A nanobody against an alphaproteobacterial response regulator

The surface covered by this nanobody was a largely helical face of a response regulator from Alphaproteobacteria. At its centre lay a short helix presenting leucine, proline, alanine and tyrosine side chains, with acidic residues on the neighbouring loops and helices.

The target sequence: MTASILIVEDEMLVALEMESILEDEGYDVIGVAADLPGTLAYADRKIDLALVDLNLRDGLTGPQIGERLANEQKAGVLFVTANPRLLGDGISGTIGVLTKPTDKASLTSAVAFALRRLRGEAAEAPPTLRCFG

The starting nanobody (VHH): EVQLLESGGGEVQPGGSLRLSCAASGFTLSSYAMSWYRQAPGKQREWVSTITPLGRLYYAESVKGRFTISRDNAKNTLYLQMSSLRAEDTAVYYCAKHDYGSRRSYGFSETYWGQGTLVTVKP

Backbone model:
């Protein structure tokens, strides 16, 4: 079945570009949330993978959002941020981080890797992704 | 036409209780994630609580154990039961409707807001 992806990003043009790239690759982008409460509006939906920025409309809530999605929703989490150092060695349960700006190749390879990892398949992380484990 | 009308605000002593209501029209309230926010003077609006269509409940750490979100689907009304109120709970409280799954929307740009209701906790 097609993977369901949630984008958590408060900059409209960035979110639309990611959505376009992912849908062109055949993924189902179920929506875009700009903050923690917006993300919780998707809590009843199946989320296979979330792409999460750190600084959002409600402040630096991205790390909490990623942790909640990974641990409560059992979603894969990739962070996509200009400030990857804020994640230190990583957030428990999450997969890794891409540094903004990211291009189509980096985004699509990171998503494919993350989905393979979630299925328990062996895969090498692409060079643009800092993997947390 | 979506409308959200908050009520139930007022002045209360510390340790007191209030129940806020948000009457919704133009949509079925139980089909959407619904939230309460608040905005204290000079501060940014902050999230308080969310209820999902399936009835999952979420709270900000600052209100957990003191506030309870609920709804009455027959009245199409959202509630916030506040207890053990503190001075820092003084704020205008807003009801908010969130959309699901729209590719053209961001949570805040598709968020419908009420006019707010003022809660003042006296010193």
């Amino acid at each position: 079945m097609t993977a369901s992806i949630l984008i958590v990003e408060d900059e409209m043009l960035v979110a639309l570009e990611m959505e376009s790239i992912l849908e062109d690759e055949g993924y189902d982008v179920i929506g875009v949330a700009a903050d923690l409460p917006g993300t919780l509006a998707y809590a009843d939906r199946k989320i296979d993978l979330a792409l999460v920025d750190l600084n959002l409309r409600d402040g630096l809530t991205g790390p909490q959002i990623g942790e909640r999605l990974a641990n409560e929703q059992k979603a894969g989490v990739l962070f996509v941020t200009a400030n990857p150092r804020l994640l230190g060695d990583g957030i428990s349960g999450t997969i890794g981080v891409l540094t903004k700006p990211t291009d189509k190749a980096s985004l699509t390879s990171a998503v494919a890797f993350a989905l393979r990892r979630l299925r328990g398949e062996a895969a090498e992380a692409p060079p643009t992704l800092r993997c947390f484990g | 036409e979506v409308q959200l009308l908050e009520s139930g605000g007022g002045e209360v002593q510390p340790g007191g209780s209030l129940r806020l209501s948000c009457a919704a029209s133009g949509f079925t309230l139980s089909s959407y994630a619904m939230s309460w926010y608040r905005q204290a003077p000079g501060k940014q609006r902050e999230w308080v609580s969310t209820i999902t269509p399936l009835g999952r409940l979420y709270y900000a750490e600052s209100v957990k154990g003191r506030f309870t979100i609920s709804r009455d689907n027959a009245k199409n009304t959202l509630y916030l039961q506040m207890s053990s109120l503190r001075a820092e709970d003084t704020a205008v409280y807003y009801c908010a409707k969130h959309d699901y799954g729209s590719r053209r929307s961001y949570g805040f740009s598709e968020t419908y807001w009420g006019q707010g209701t003022l809660v003042t906790v006296k010193p």

Residues are numbered sequentially along each chain, not by an antibody scheme. All structures and effects described here came from computing and comparing predicted complexes, and none was measured.

In the starting model, the binder's framework residues Y37 and W47 lay against the first part of that helix, around target P37, while A33 in CDR1 met target A41. CDR2 covered target L40, A43 and D44, and CDR3 reached from target A41 and Y42 across to E19 and E23. Each design below was made from the working design, meaning the best one so far, and compared with it.

1. Y58→W enlarged a CDR2 tyrosine that rested against target L40 and A43. Judged against the working design, the variant's predicted hold on the target was looser, and tyrosine stayed. The tryptophan kept those contacts and also reached target E72, but binder R56 lost its salt bridge to target D44. The bulkier ring may have disturbed the fit of its neighbours in CDR2.

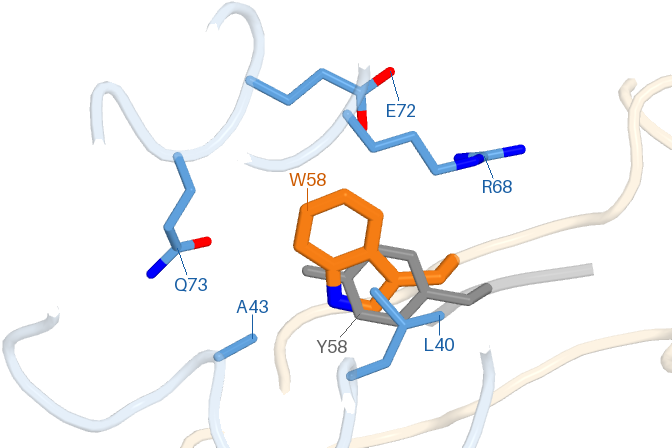
Y58→W, with the old side chain in gray, the new one in orange, and target L40, A43, R68, E72 and Q73 in blue. Throughout, dashed lines are the polar contacts of just the one model drawn; the description keeps to bonds found in a majority of the models.

2. L54→Q replaced a CDR2 leucine that lay against target D44 and hydrogen-bonded to it through the backbone. For predicted binding, the change was very harmful, and it was dropped. The nanobody could no longer be placed on the target with confidence, leaving no new contacts to read. Glutamine can offer the same backbone bond, so the leucine side chain probably contributed something of its own.

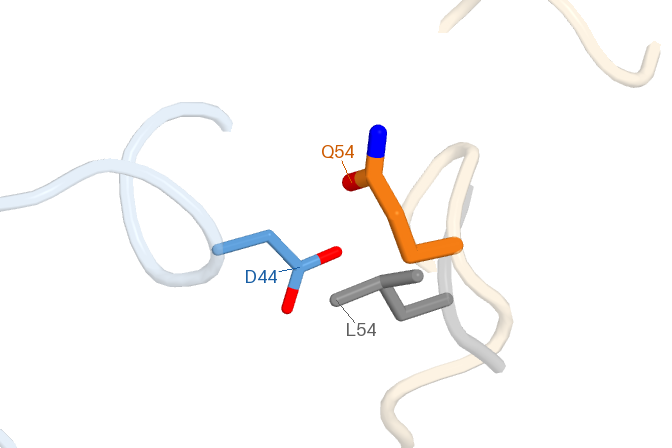
L54→Q, shown with target D44.

3. T52→N altered another CDR2 residue at target D44, a threonine that both touched the aspartate and hydrogen-bonded to it. This design was predicted to underperform the working design by a wide margin and was set aside. No reliable binding orientation emerged. Asparagine can also donate a hydrogen bond, but its donor sits farther from the backbone, which suggests that the site depended on the short reach of the threonine hydroxyl.

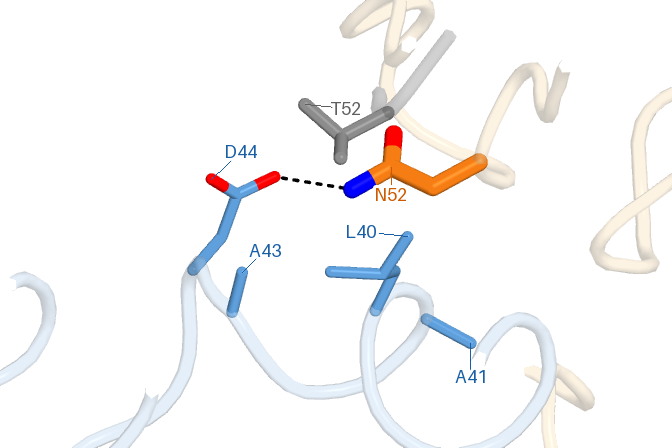
T52→N, shown with target L40, A41, A43 and D44.

4. L54→K put a positive charge in place of the leucine beside target D44. It made modelled binding weaker, so leucine was retained. One might have expected the lysine to pair with D44, but the nanobody took up a different pose, in which K54 lay against target E23 and formed a salt bridge there. On a surface with several acidic patches, an added charge need not find the nearest partner.

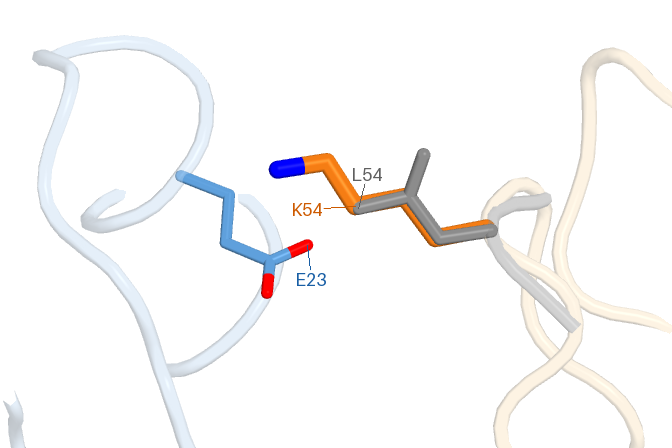
L54→K with target E23, the old binder laid onto the new pose.

5. L54→H exchanged the same leucine, with its side-chain contact and backbone bond to target D44, for a polar ring. The computed hold was far looser than that of the working design, and the change was discarded. The complex had no dependable pose to inspect. Taken with glutamine and lysine, histidine suggested that polar side chains suited this position poorly, despite the charged residue opposite.

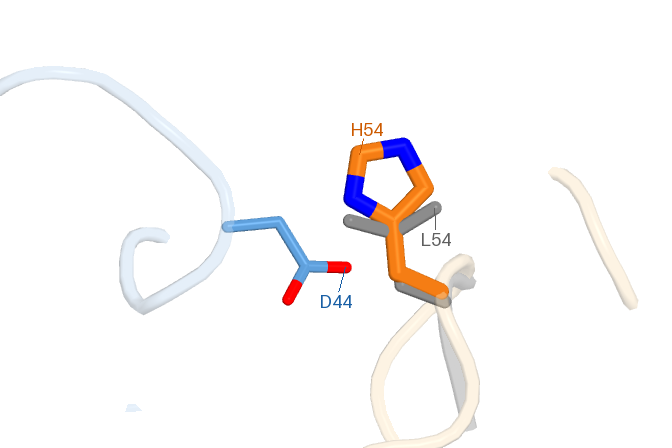
L54→H, shown with target D44.

6. S102→N changed a CDR3 serine that had no lasting contact with the target. For predicted binding it was of little consequence, and serine stayed. The asparagine found no steady partner either, so exchanging one small polar residue for another probably left the interface much as it was.

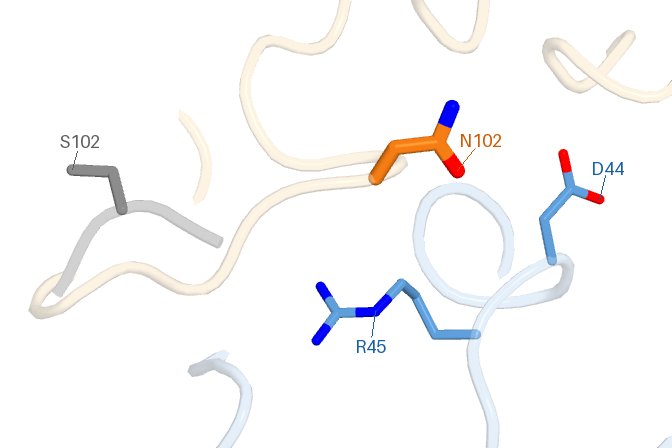
S102→N with target D44 and R45, the old binder superposed on the new pose.

7. Y58→F removed the hydroxyl from the CDR2 ring lying on target L40 and A43. The variant outperformed the working design in the prediction and took its place. Phenylalanine touched the same residues, so new contacts at this position did not explain the gain. Leucine and alanine side chains offer a hydroxyl no partner, and a plain ring may have been easier to bury there, without the extra bulk of tryptophan.

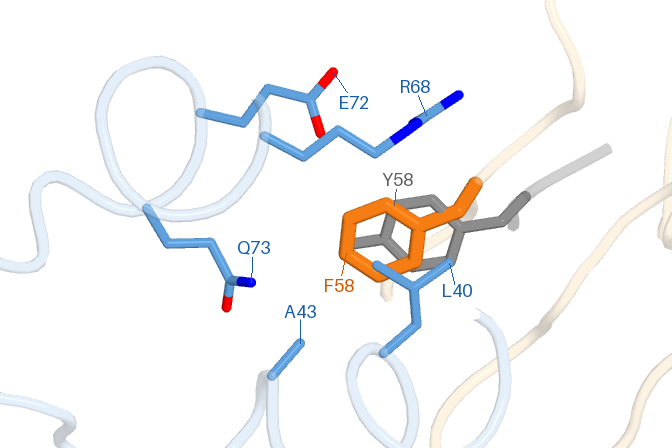
Y58→F, shown with target L40, A43, R68, E72 and Q73.

8. Y106→F made the same substitution in CDR3, at a tyrosine that only grazed target M12. It left expected binding about the same and was not carried forward. The phenylalanine settled against target M12 and L16, a reasonable nonpolar match. That closer contact brought no clear benefit, perhaps because it lay toward the edge of the interface.

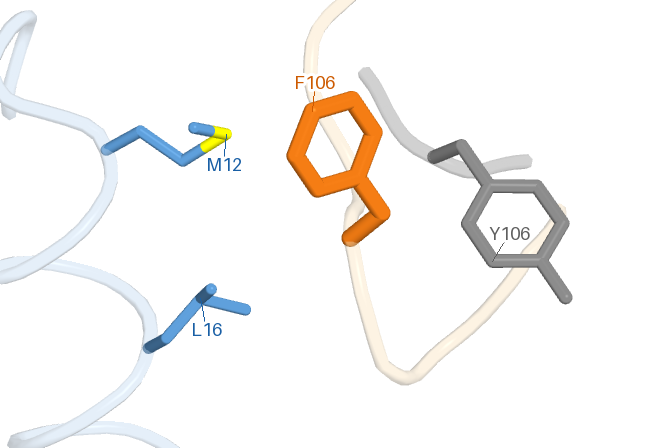
Y106→F with target M12 and L16, the old binder overlaid on the new pose.

9. Y100→I replaced a CDR3 tyrosine that leaned on target A41 and Y42 and hydrogen-bonded to the A41 backbone. Against the working design, the predicted hold was firmer, and I100 was kept alongside F58. Isoleucine still touched A41 and Y42, although the hydrogen bond was gone and binder F108 lost its contact with target E11. A compact, branched side chain apparently fitted this patch well enough to outweigh those losses.

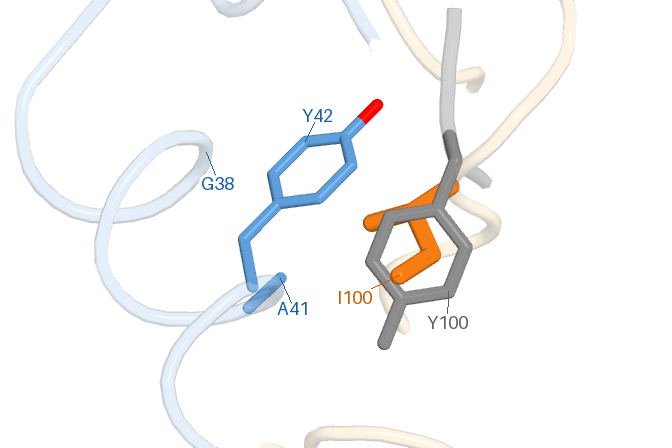
Y100→I, shown with target G38, A41 and Y42.

10. L54→P introduced proline where the leucine touched target D44 and bonded to it through the main chain. The change was severely harmful to modelled binding and was rejected. Proline still touched D44, but the backbone hydrogen bond disappeared, as fits a residue with no amide hydrogen. Binder T52 also stopped packing against D44, and binder R103 lost a salt bridge that it had been making with target E19. The constrained backbone probably distorted the CDR2 turn as well as removing a donor.

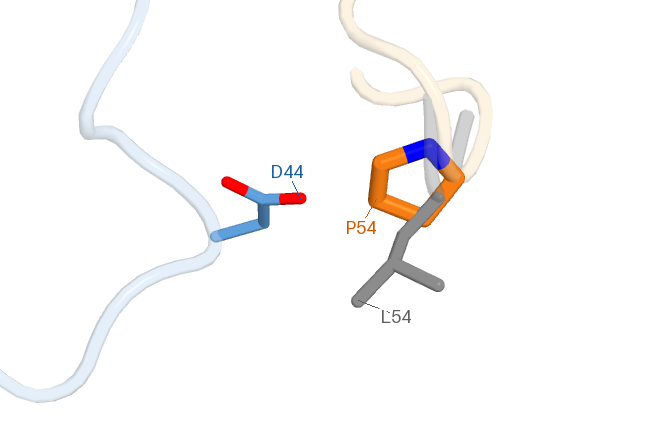
L54→P, shown with target D44.

11. H98→I changed a histidine near the base of CDR3 that sat against target P37 and A41. This design was predicted to outperform the working design and succeeded it, now carrying F58, I98 and I100. The isoleucine had the same partners as the histidine. Proline and alanine present a hydrocarbon surface, so the likely advantage was covering it without the cost of stripping water from a polar imidazole.

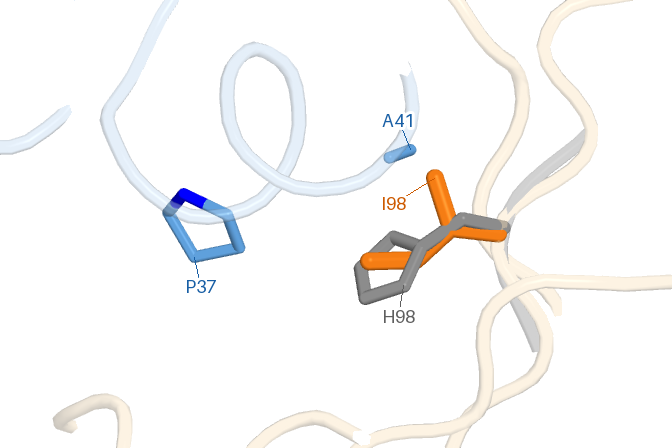
H98→I, shown with target P37 and A41.

12. R104→T shortened a CDR3 arginine that just brushed target E19. It made no appreciable difference to computed binding, and arginine remained. The threonine had no persistent target contact. Although the arginine was near an acidic residue, their glancing interaction seems to have been worth little.

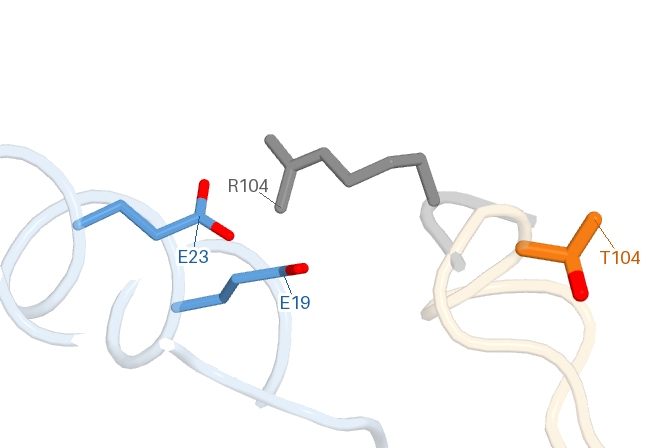
R104→T, shown with target E19 and E23.

13. L57→T replaced a CDR2 leucine that made no consistent contact with the target. The predicted hold was neither firmer nor looser than that of the working design, which kept its leucine. Threonine did not engage the target either. Binder R56 and F58 on either side both did, but neighbouring side chains in an extended strand point in opposite directions, and this one presumably faced away.

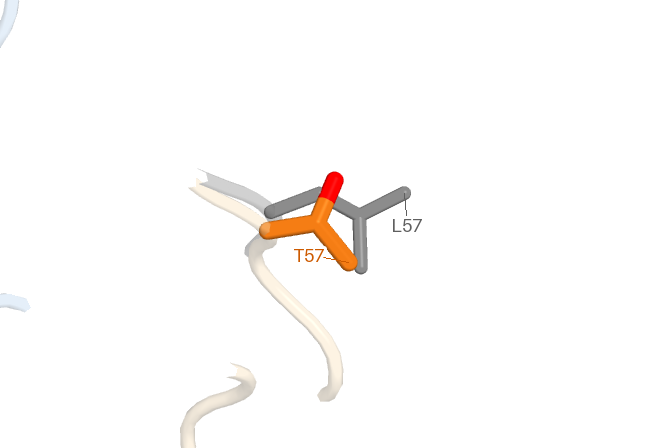
L57→T, with no target residue near enough to be drawn.

14. G101→Y added a large ring at a CDR3 glycine that, in the working design, made only marginal contact with target R45. For expected binding the change was inconsequential, and it was not retained. The tyrosine found no stable contact, while binder R56 gained some packing against target A43. The loop appeared to have room for the ring but no useful surface to lay it on.

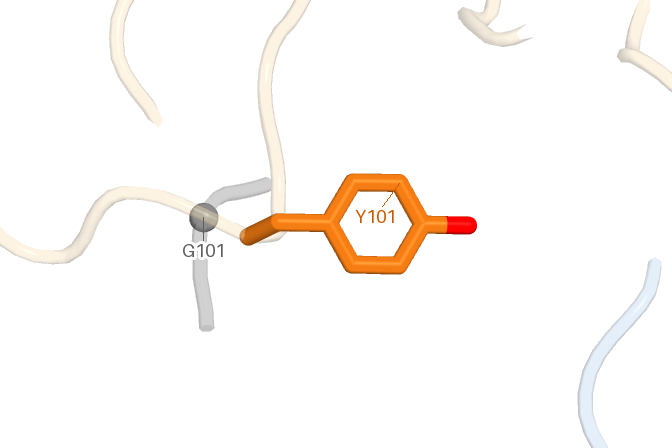
G101→Y, with no target residue close enough to show.

15. I100→Y put tyrosine back where the isoleucine rested on target A41 and Y42, this time with I98 nearby. The variant was predicted to fall far short of the working design, so I100 stayed. Tyrosine kept the packing and recovered its hydrogen bond to the A41 backbone, and binder S109 gained a backbone hydrogen bond to target R57. Those contacts alone did not account for the loss. Still, isoleucine was favored here with either histidine or isoleucine at binder position 98, suggesting that shape mattered more than the added bonds.

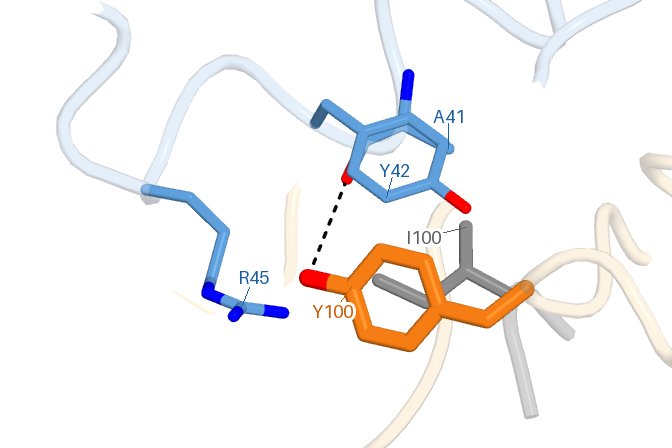
I100→Y, shown with target A41, Y42 and R45.

16. L54→F placed an aromatic ring at the CDR2 leucine that touched target D44 and bonded to it through the backbone. It made predicted binding essentially no different, and leucine was kept. Phenylalanine preserved both interactions. Together with the earlier changes here, this suggested that position 54 needed a nonpolar side chain and a free backbone NH, with some latitude in size.

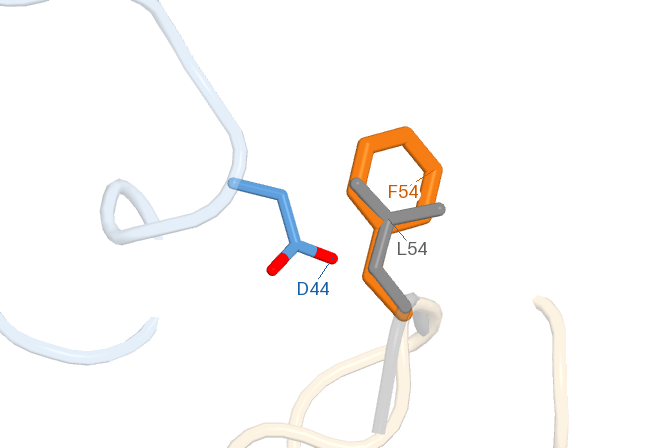
L54→F, shown with target D44.

17. F108→Y added a hydroxyl to a CDR3 ring nestled among target E9, D10, M12, V32 and A34. Compared with the working design, the modelled hold was about as firm, and phenylalanine remained. The tyrosine kept that packing, extended it to target A33, and hydrogen-bonded to the target backbone at E9, D10, E11 and M12. Those bonds may only have repaid the cost of taking the hydroxyl and the backbone away from water.

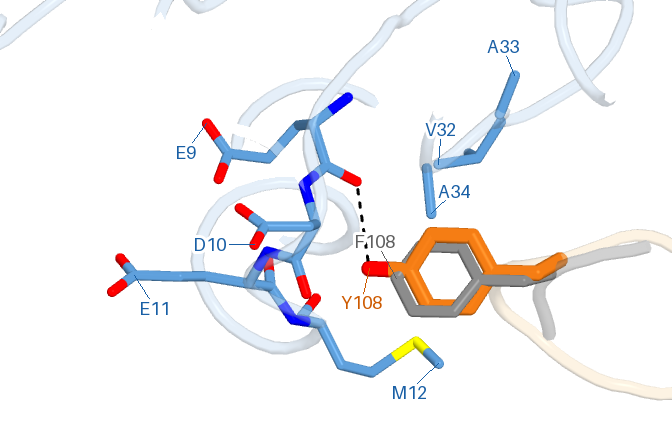
F108→Y, shown with target E9, D10, E11, M12, V32, A33 and A34.

The best of the series was design 11, which differed from the start by Y58→F/H98→I/Y100→I. It ranked far above the starting nanobody in predicted binding, and its interface was modelled with confidence.

Its sequence: EVQLLESGGGEVQPGGSLRLSCAASGFTLSSYAMSWYRQAPGKQREWVSTITPLGRLFYAESVKGRFTISRDNAKNTLYLQMSSLRAEDTAVYYCAKIDIGSRRSYGFSETYWGQGTLVTVKP

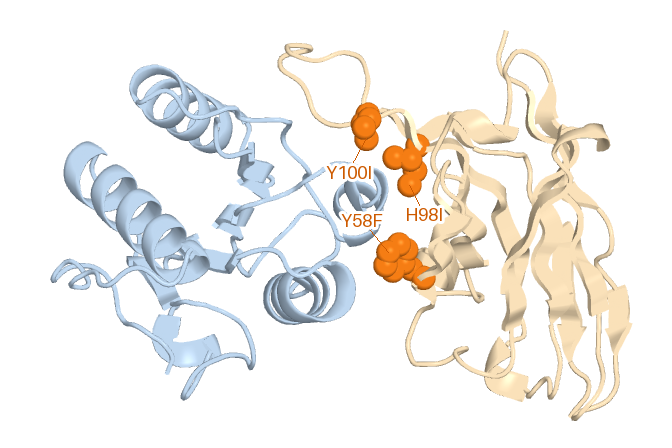
The whole final complex, with the target in pale blue, the binder in pale orange, and the side chains that differ from the start as orange spheres.

What the predictions favored against this target was, first, a nonpolar cover for its helix from L36 to A43. On the binder, that meant phenylalanine at 58 over target L40 and A43, isoleucine at 98 over target P37 and A41, and isoleucine at 100 over target A41 and Y42. Binder A33, Y37 and W47 completed the cover, though they were never varied. Tyrosine or tryptophan at 58, histidine at 98 and tyrosine at 100 all fared worse.

They also favored an undisturbed CDR2 around target D44, with threonine at 52 and either leucine or phenylalanine at 54. The substitutions to avoid there were asparagine at 52 and polar, positively charged or proline residues at 54.

Farther out, binder R103 formed salt bridges with target E23 and D28 in the final model, though its importance went untested, and binder positions 106 and 108 accepted either phenylalanine or tyrosine. The changes tried at binder positions 57, 101, 102 and 104 mattered little. Overall, the predictions favored keeping the hydrogen bonds to target D44 and fitting hydrocarbon side chains closely to the central helix over adding hydrogen bonds elsewhere.